User: The target is a polymerase nucleotidyl transferase domain-containing protein from Methanothrix.

Target sequence: MQFLAEPSWKKRVLGVLLYGSWARGDAGPDSDIDLCLVAPVAEDRAGLWREFVSHLRSEKYDLRIFEILPLYIKMAVIEEGSVLWSRDILELYEYFYPFRREWDDQKHRHTLSAGEVKELISAARRTRAGGGP

Starting minibinder: QSPKERKEIMLNVMLAYVLTSGNPKSEEQLDIIESVFDKFQEVKKTGGSVKQLQKLIDELQRVIDELQ

The predicted pose of the binder on its target:
């Protein structure tokens, strides 16, 4: 990933992390290689995504943009990810900190009881069965 | 905040997300969500492993990906 050292890339990219099964060490032979691009100040993340993908040599890579991920996936990147490259590792960890705080708040608010889960599943089945027409 | 506790919390949040905001679209998706929930309850009762919890997370993530 030596192209990331170029000024235009260092300006837009804070970090690149490996996450998922490869970072955990439980990848199988057919597992995609999950990469996460951290770009807090990029103005065109879709364009940045396409530029980054053009440097990848394999279709096995699954590139995601950290900033558009749901919080639970962001936390998987933060907690399980391996930093492959960062322009500034301390800046990267400082950038991650507010997401940890938000996660602590969300996990306390959104835990459903077993009864609530069962009722939501049953309600969803009733809606599909009754609401089909 | 053990690794196992973090995975259990992750599953709780994912189940809440998919059931309250995810709007599952098919019986197959609902069957997978229910299966994941049932297996998760069993893992909690038996003191299961981080790997068992991760497998459940992966199964539920595949459903969430389909909702997009």
């Amino acid at each position: 990933m030596q192209f990331l050292a170029e000024p235009s890339w260092k300006k837009r990219v804070l970090g690149v992390l490996l996450y998922g099964s490869w970072a955990r060490g439980d990848a199988g032979p057919d597992s995609d290689i999950d990469l996460c691009l951290v770009a807090p100040v990029a103005e065109d993340r879709a364009g940045l995504w396409r530029e980054f993908v053009s440097h990848l040599r394999s279709e096995k890579y699954d590139l995601r943009i950290f900033e558009i991920l749901p919080l639970y996936i962001k936390m998987a990147v933060i907690e399980e990810g391996s930093v492959l490259w960062s322009r500034d590792i301390l800046e990267l960890y400082e950038y991650f900190y507010p997401f940890r705080r938000e996660w602590d708040d969300q996990k306390h608010r959104h835990t459903l009881s077993a009864g609530e889960v069962k009722e939501l599943i049953s309600a969803a089945r009733r809606t599909r069965a009754g609401g089909g027409p | 905040q053990s690794p196992k506790e973090r995975k259990e919390i992750m599953l709780n949040v994912m189940l809440a997300y998919v059931l309250t905001s995810g709007n599952p679209k098919s019986e197959e998706q609902l069957d997978i969500i229910e299966s994941v929930f049932d297996k998760f309850q069993e893992v909690k009762k038996t003191g299961g492993s981080v790997k068992q919890l991760q497998k459940l997370i992966d199964e539920l993530q595949r459903v969430i990906d389909e909702l997009q």

Reply: All structures and outcomes here come from comparing computed models of the complex, not from measurements.

User: What is the predicted binding consequence of L30R in the binder?

Reply: Reduced binding is predicted, so the starting design remains the parent sequence. Leu30, on binder helix 2, rests against target Ala124 and Arg125. Arg30 cannot be placed reliably, but a positive charge may be unwelcome beside the target's arginine.

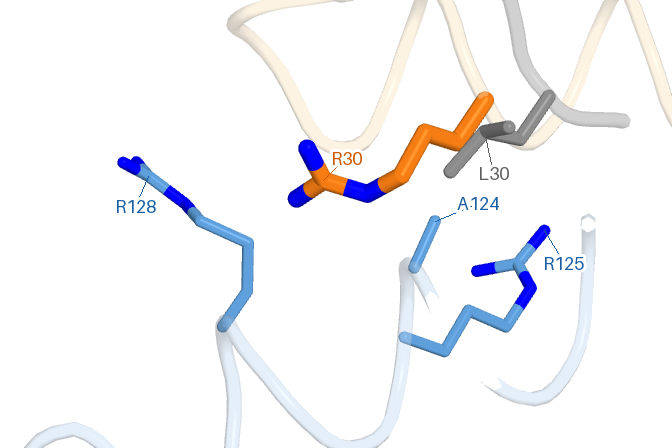
L30R near target Ala124, Arg125 and Arg128, with the old side chain gray, the new one orange and target residues blue. Throughout, dashed lines are the polar contacts of just the one model drawn; the discussion ignores those that don't recur across predictions.

User: Would A16Y make a stronger or weaker binder?

Reply: Stronger, by prediction, and this becomes the parent sequence. On binder helix 1, both Ala16 and Tyr16 meet target His110 and Leu112, but the aromatic ring probably covers this loop more fully. Binder Leu19 also gains contact with target Leu112, while binder Glu27 loses its salt bridge to target Arg128.

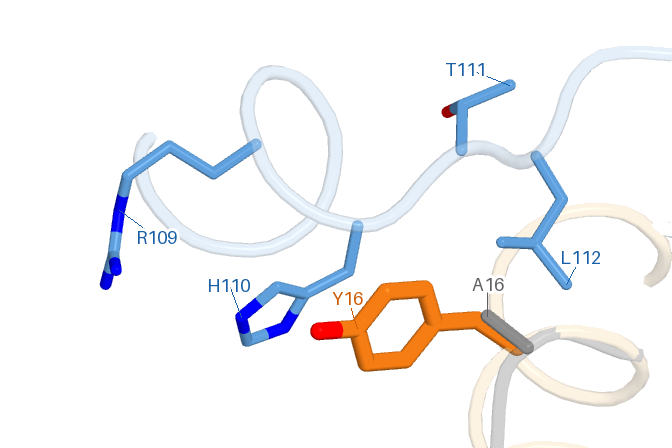
A16Y beside target Arg109, His110, Thr111 and Leu112.

User: Would Y16A with I32T count as affinity maturation?

Reply: No, predicted affinity erodes, and neither substitution is kept. Ala16 still touches target His110 and Leu112, and the bridge from binder Glu27 to target Arg128 returns. Binder position 32, on helix 2, makes no lasting target contact with either side chain, so losing the ring is the likelier cause.

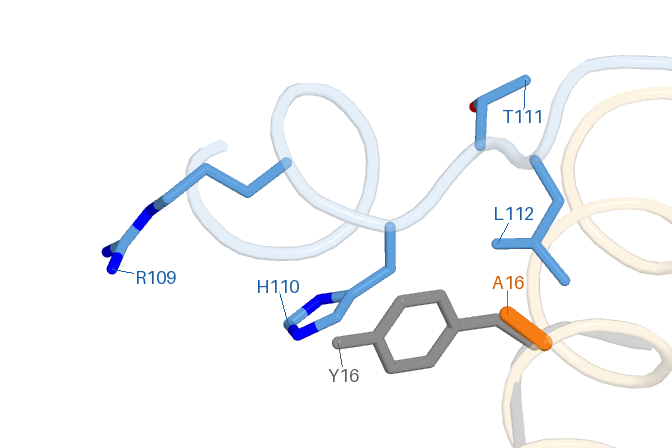
Y16A beside target Arg109, His110, Thr111 and Leu112.

User: Does V13L bind worse or better than the parent sequence?

Reply: It is predicted to bind worse, so Val13 stays. This helix 1 valine lies against target Trp103 and Lys107. Leucine keeps Trp103 but trades Lys107 for target Tyr72 and His110, while binder Met10 loses its own contact with Trp103. The longer side chain may disturb a close fit.

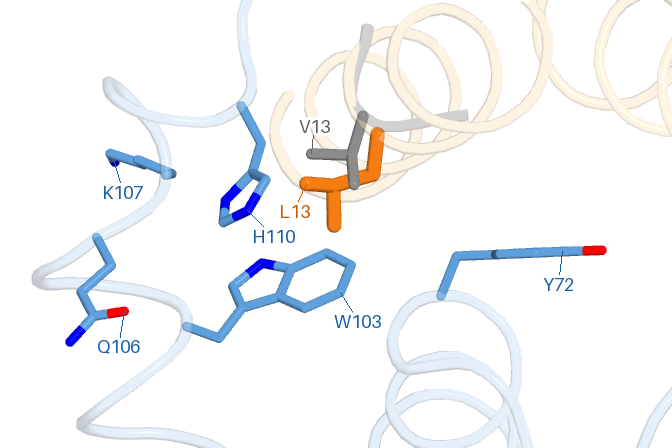
V13L among target Tyr72, Trp103, Gln106, Lys107 and His110.

User: Is N23I with E27L expected to change affinity?

Reply: Yes, an increase is expected, and both enter the parent sequence. Binder position 23, in a loop, has no persistent target contact before or after. On helix 2, Glu27 forms a salt bridge with target Arg125, whereas Leu27 lies against target Arg128, possibly along its hydrocarbon stem. Binder Tyr17 also gains contact with target Tyr72. This trial cannot credit either substitution alone.

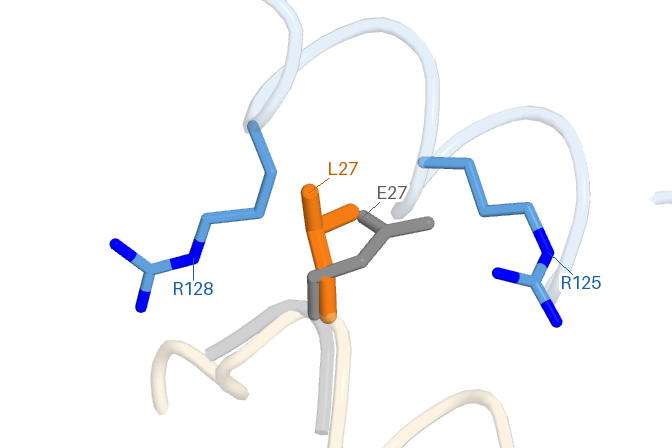
E27L beside target Arg125 and Arg128.

User: Does D58W undermine the parent sequence or build on it?

Reply: It severely undermines predicted binding and is dropped. Asp58, on binder helix 3, only grazes target Arg24, and tryptophan finds no stable partner. Binder Lys7 is no longer near the like charge of Arg24, but binder Gln61 loses its hydrogen bond and packing with target Tyr72. That indirect loss may explain the decline.

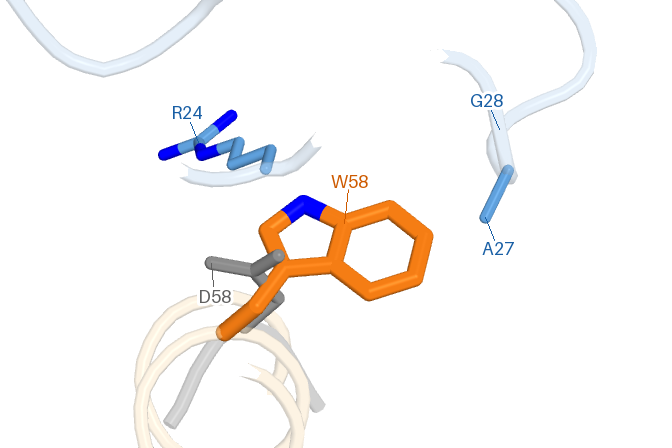
D58W near target Arg24, Ala27 and Gly28.

User: Summarise what I9E does to binding.

Reply: Enhanced binding is predicted, and Glu9 joins the parent sequence. Ile9, on binder helix 1, touches target Trp103 and Lys107. Glutamate gives up Trp103 but stays against Lys107 and adds a salt bridge to it, suggesting that charge pairing is worth more here. Binder Gln1 loses its hydrogen bond to that lysine, and binder Lys7 no longer sits close to target Arg24.

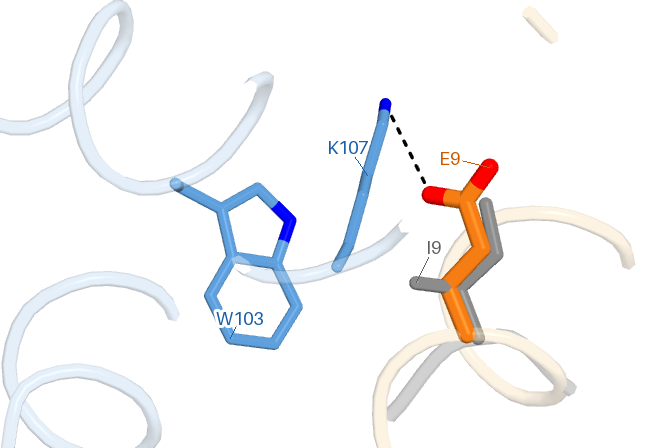
I9E beside target Trp103 and Lys107.

User: With K55A, would you call the binder stronger or weaker?

Reply: Neither; predicted binding is comparable, and the parent sequence keeps Lys55. This helix 3 position holds no regular target contact as lysine or alanine. Binder Lys7 again approaches target Arg24, with no evident cost.

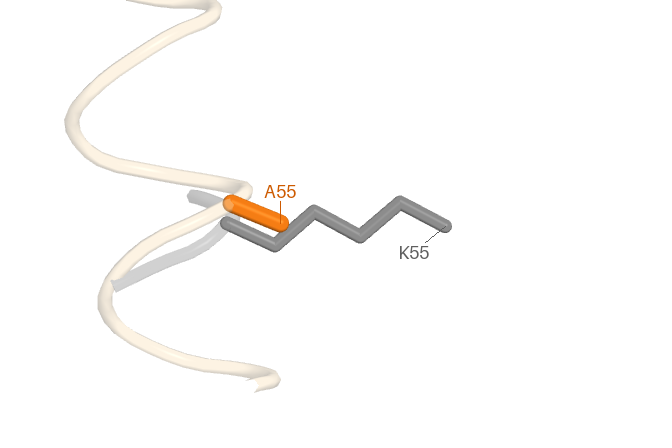
K55A, with no target residue close enough to draw.

User: Would Y16L with T20F mature affinity?

Reply: No, predicted affinity falls sharply, and both are discarded. Leu16 retains target Leu112 but loses His110. Further along binder helix 1, Thr20 only brushes target Leu120, while Phe20 presses on both target leucines. Binder Leu19 loses target Leu112, and binder Glu34 gains target Lys118. Losing the tyrosine, crowding by phenylalanine, or both could be responsible.

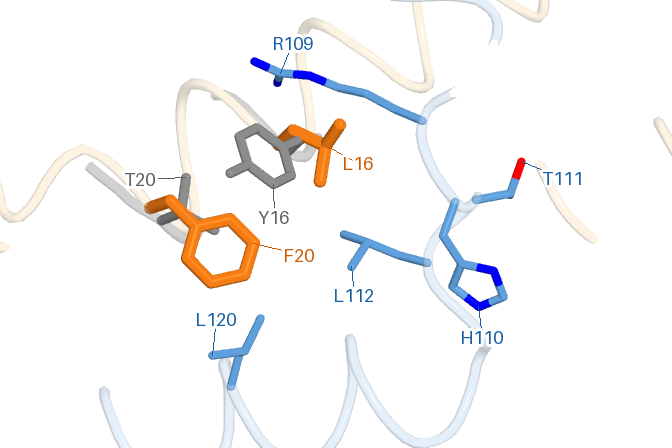
Y16L and T20F near target Arg109, His110, Thr111, Leu112 and Leu120.

User: Is Y16S with L27E better or worse than the parent sequence?

Reply: Its modelled binding is worse, so neither is carried forward. Ser16 keeps contact with target His110 and Leu112 and hydrogen-bonds to the His110 backbone. Glu27 exchanges leucine's contact with target Arg128 for a salt bridge to Arg125, and binder Lys7 nears target Arg24. The new polar bonds apparently cannot replace what tyrosine and leucine provide together.

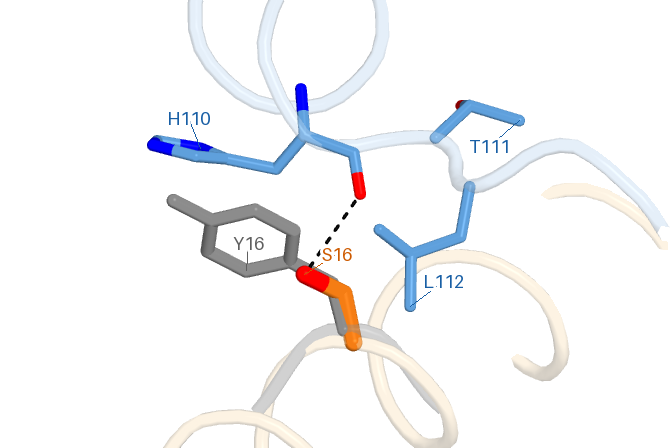
Y16S beside target His110, Thr111 and Leu112.

User: Is Q61R expected to increase affinity?

Reply: No, a large decrease is expected, and Gln61 stays. From binder helix 3, glutamine both leans on target Tyr72 and hydrogen-bonds to it, while arginine makes no sustained target contact. The D58W trial loses the same pairing, which supports its importance.

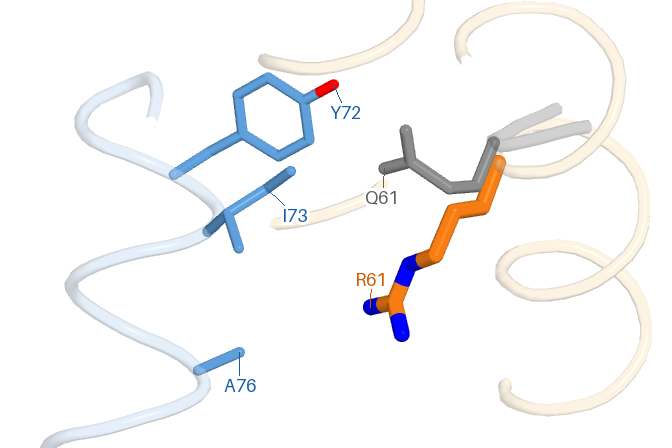
Q61R near target Tyr72, Ile73 and Ala76.

User: Does L30Q build on the parent sequence or undermine it?

Reply: It undermines computed binding, so Leu30 remains. Glutamine preserves the contacts with target Ala124 and Arg125 and adds a backbone hydrogen bond with the latter, but binder Tyr17 loses target Tyr72. Taken with L30R, this suggests that the site prefers a nonpolar side chain.

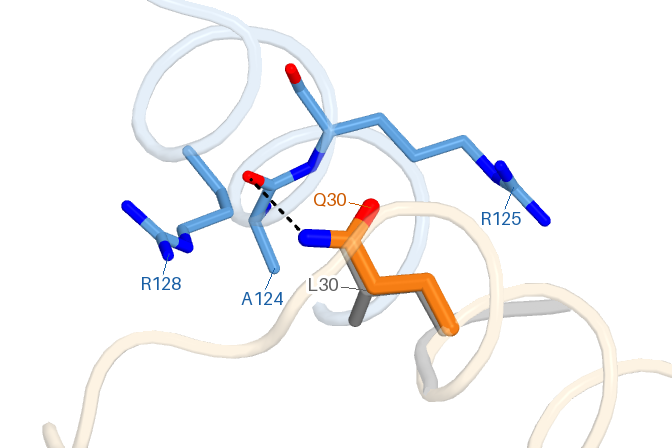
L30Q near target Ala124, Arg125 and Arg128.

User: What is the binding consequence of Y16T?

Reply: Greatly reduced binding is predicted, and Tyr16 is retained. Threonine still reaches target His110 and Leu112, but binder Val13 loses target Lys107. A short, branched side chain may fit this loop poorly, though the contacts do not fully explain so large a drop.

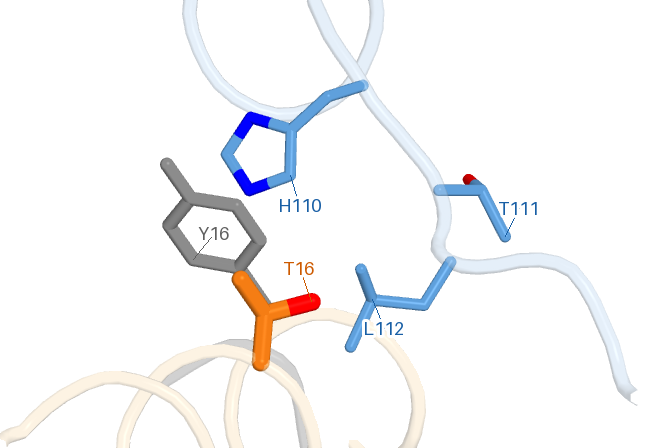
Y16T beside target His110, Thr111 and Leu112.

User: Would I64S give a stronger or weaker binder?

Reply: Weaker, in the model, so the parent sequence stands. Ile64, on binder helix 3, just skims target Tyr72. Serine hydrogen-bonds to that tyrosine, but binder Gln61 loses its own bond to it, perhaps a poor exchange. Other gains do not compensate: binder Val13 meets target Tyr72, binder Ile33 meets target Ile121, and binder Asp65 forms a salt bridge with target Arg64.

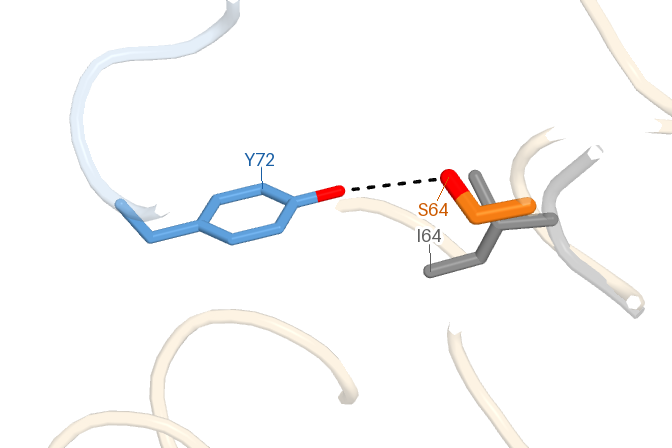
I64S beside target Tyr72.

User: Is Y16S alone an affinity-maturing substitution?

Reply: No, it erodes predicted affinity and is not kept. Serine again touches target His110 and Leu112 and bonds to the His110 backbone, while binder Lys7 approaches target Arg24. The hydrogen bond seems to be worth less than tyrosine's broad surface.

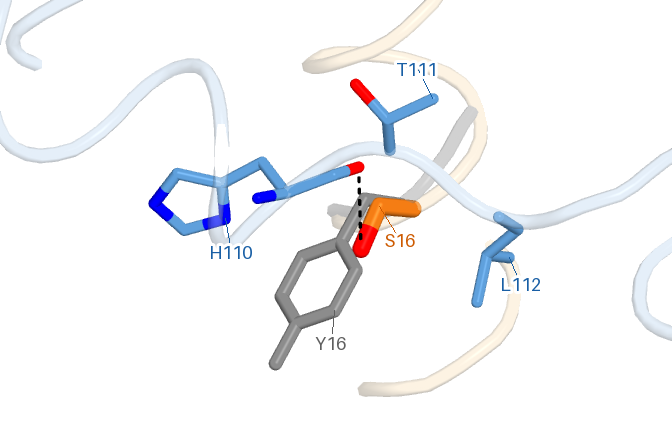
Y16S beside target His110, Thr111 and Leu112.

User: Does Y16T with L19F bind worse or better than the parent sequence?

Reply: Far worse, by prediction, so neither is adopted. Thr16 loses target His110, touches Thr111 and Leu112, and hydrogen-bonds to the Leu112 backbone. On binder helix 1, Phe19 keeps leucine's contacts with target Val117, Leu120 and Ile121 but loses Leu112. Binder Phe37 gains target Ile121. Y16T alone already causes a large predicted loss, so the effect of L19F is unresolved.

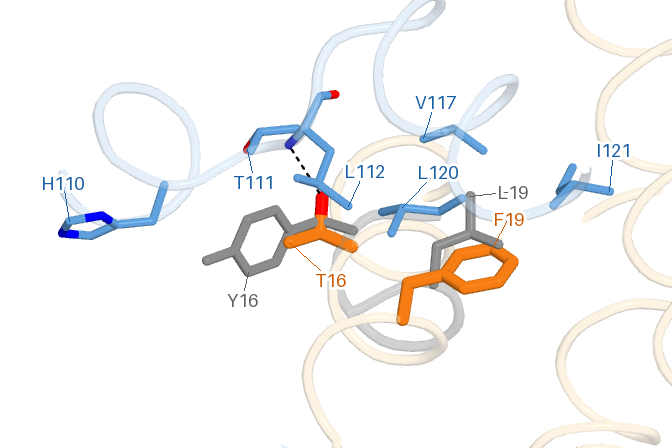
Y16T and L19F near target His110, Thr111, Leu112, Val117, Leu120 and Ile121.

User: Which design is best overall?

Reply: The one carrying I9E, A16Y, N23I and E27L. It is predicted to bind far better than the start, with a confidently modelled interface.

Final sequence: QSPKERKEEMLNVMLYYVLTSGIPKSLEQLDIIESVFDKFQEVKKTGGSVKQLQKLIDELQRVIDELQ

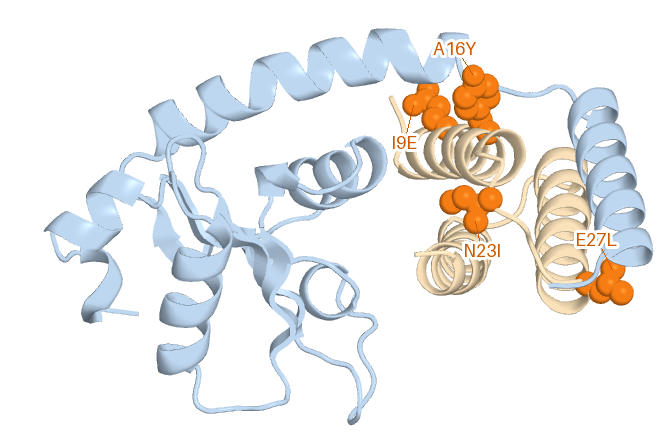
The final complex, with the target pale blue, the binder pale orange and side chains that differ from the start as orange spheres.

User: What does this target want from a binder?

Reply: On binder helix 1, the predictions favor an aromatic Tyr16 against target His110 and Leu112, an acidic Glu9 beside target Lys107, and a compact Val13 against target Trp103 and Lys107. On helix 2, they favor a nonpolar Leu30 against target Ala124 and Arg125, and Leu27 against target Arg128, though Leu27's gain appears only alongside binder Ile23. On helix 3, they favor Gln61 hydrogen-bonded to target Tyr72.

Other modelled contacts are not tested individually. Binder Leu19 and Phe37 cover the hydrophobic surface around target Val117, and binder Met10, Met14 and Tyr17 meet target Tyr72. Binder Arg6 and Lys7 pair with target Glu79 and Glu80, while binder Asp31, Glu34 and Asp38 complement target Lys118 and Arg125.

The predictions argue against small side chains at binder position 16, leucine at 13, arginine or glutamine at 30, and substitutions at 58, 61 or 64 that break Gln61's hydrogen bond to target Tyr72.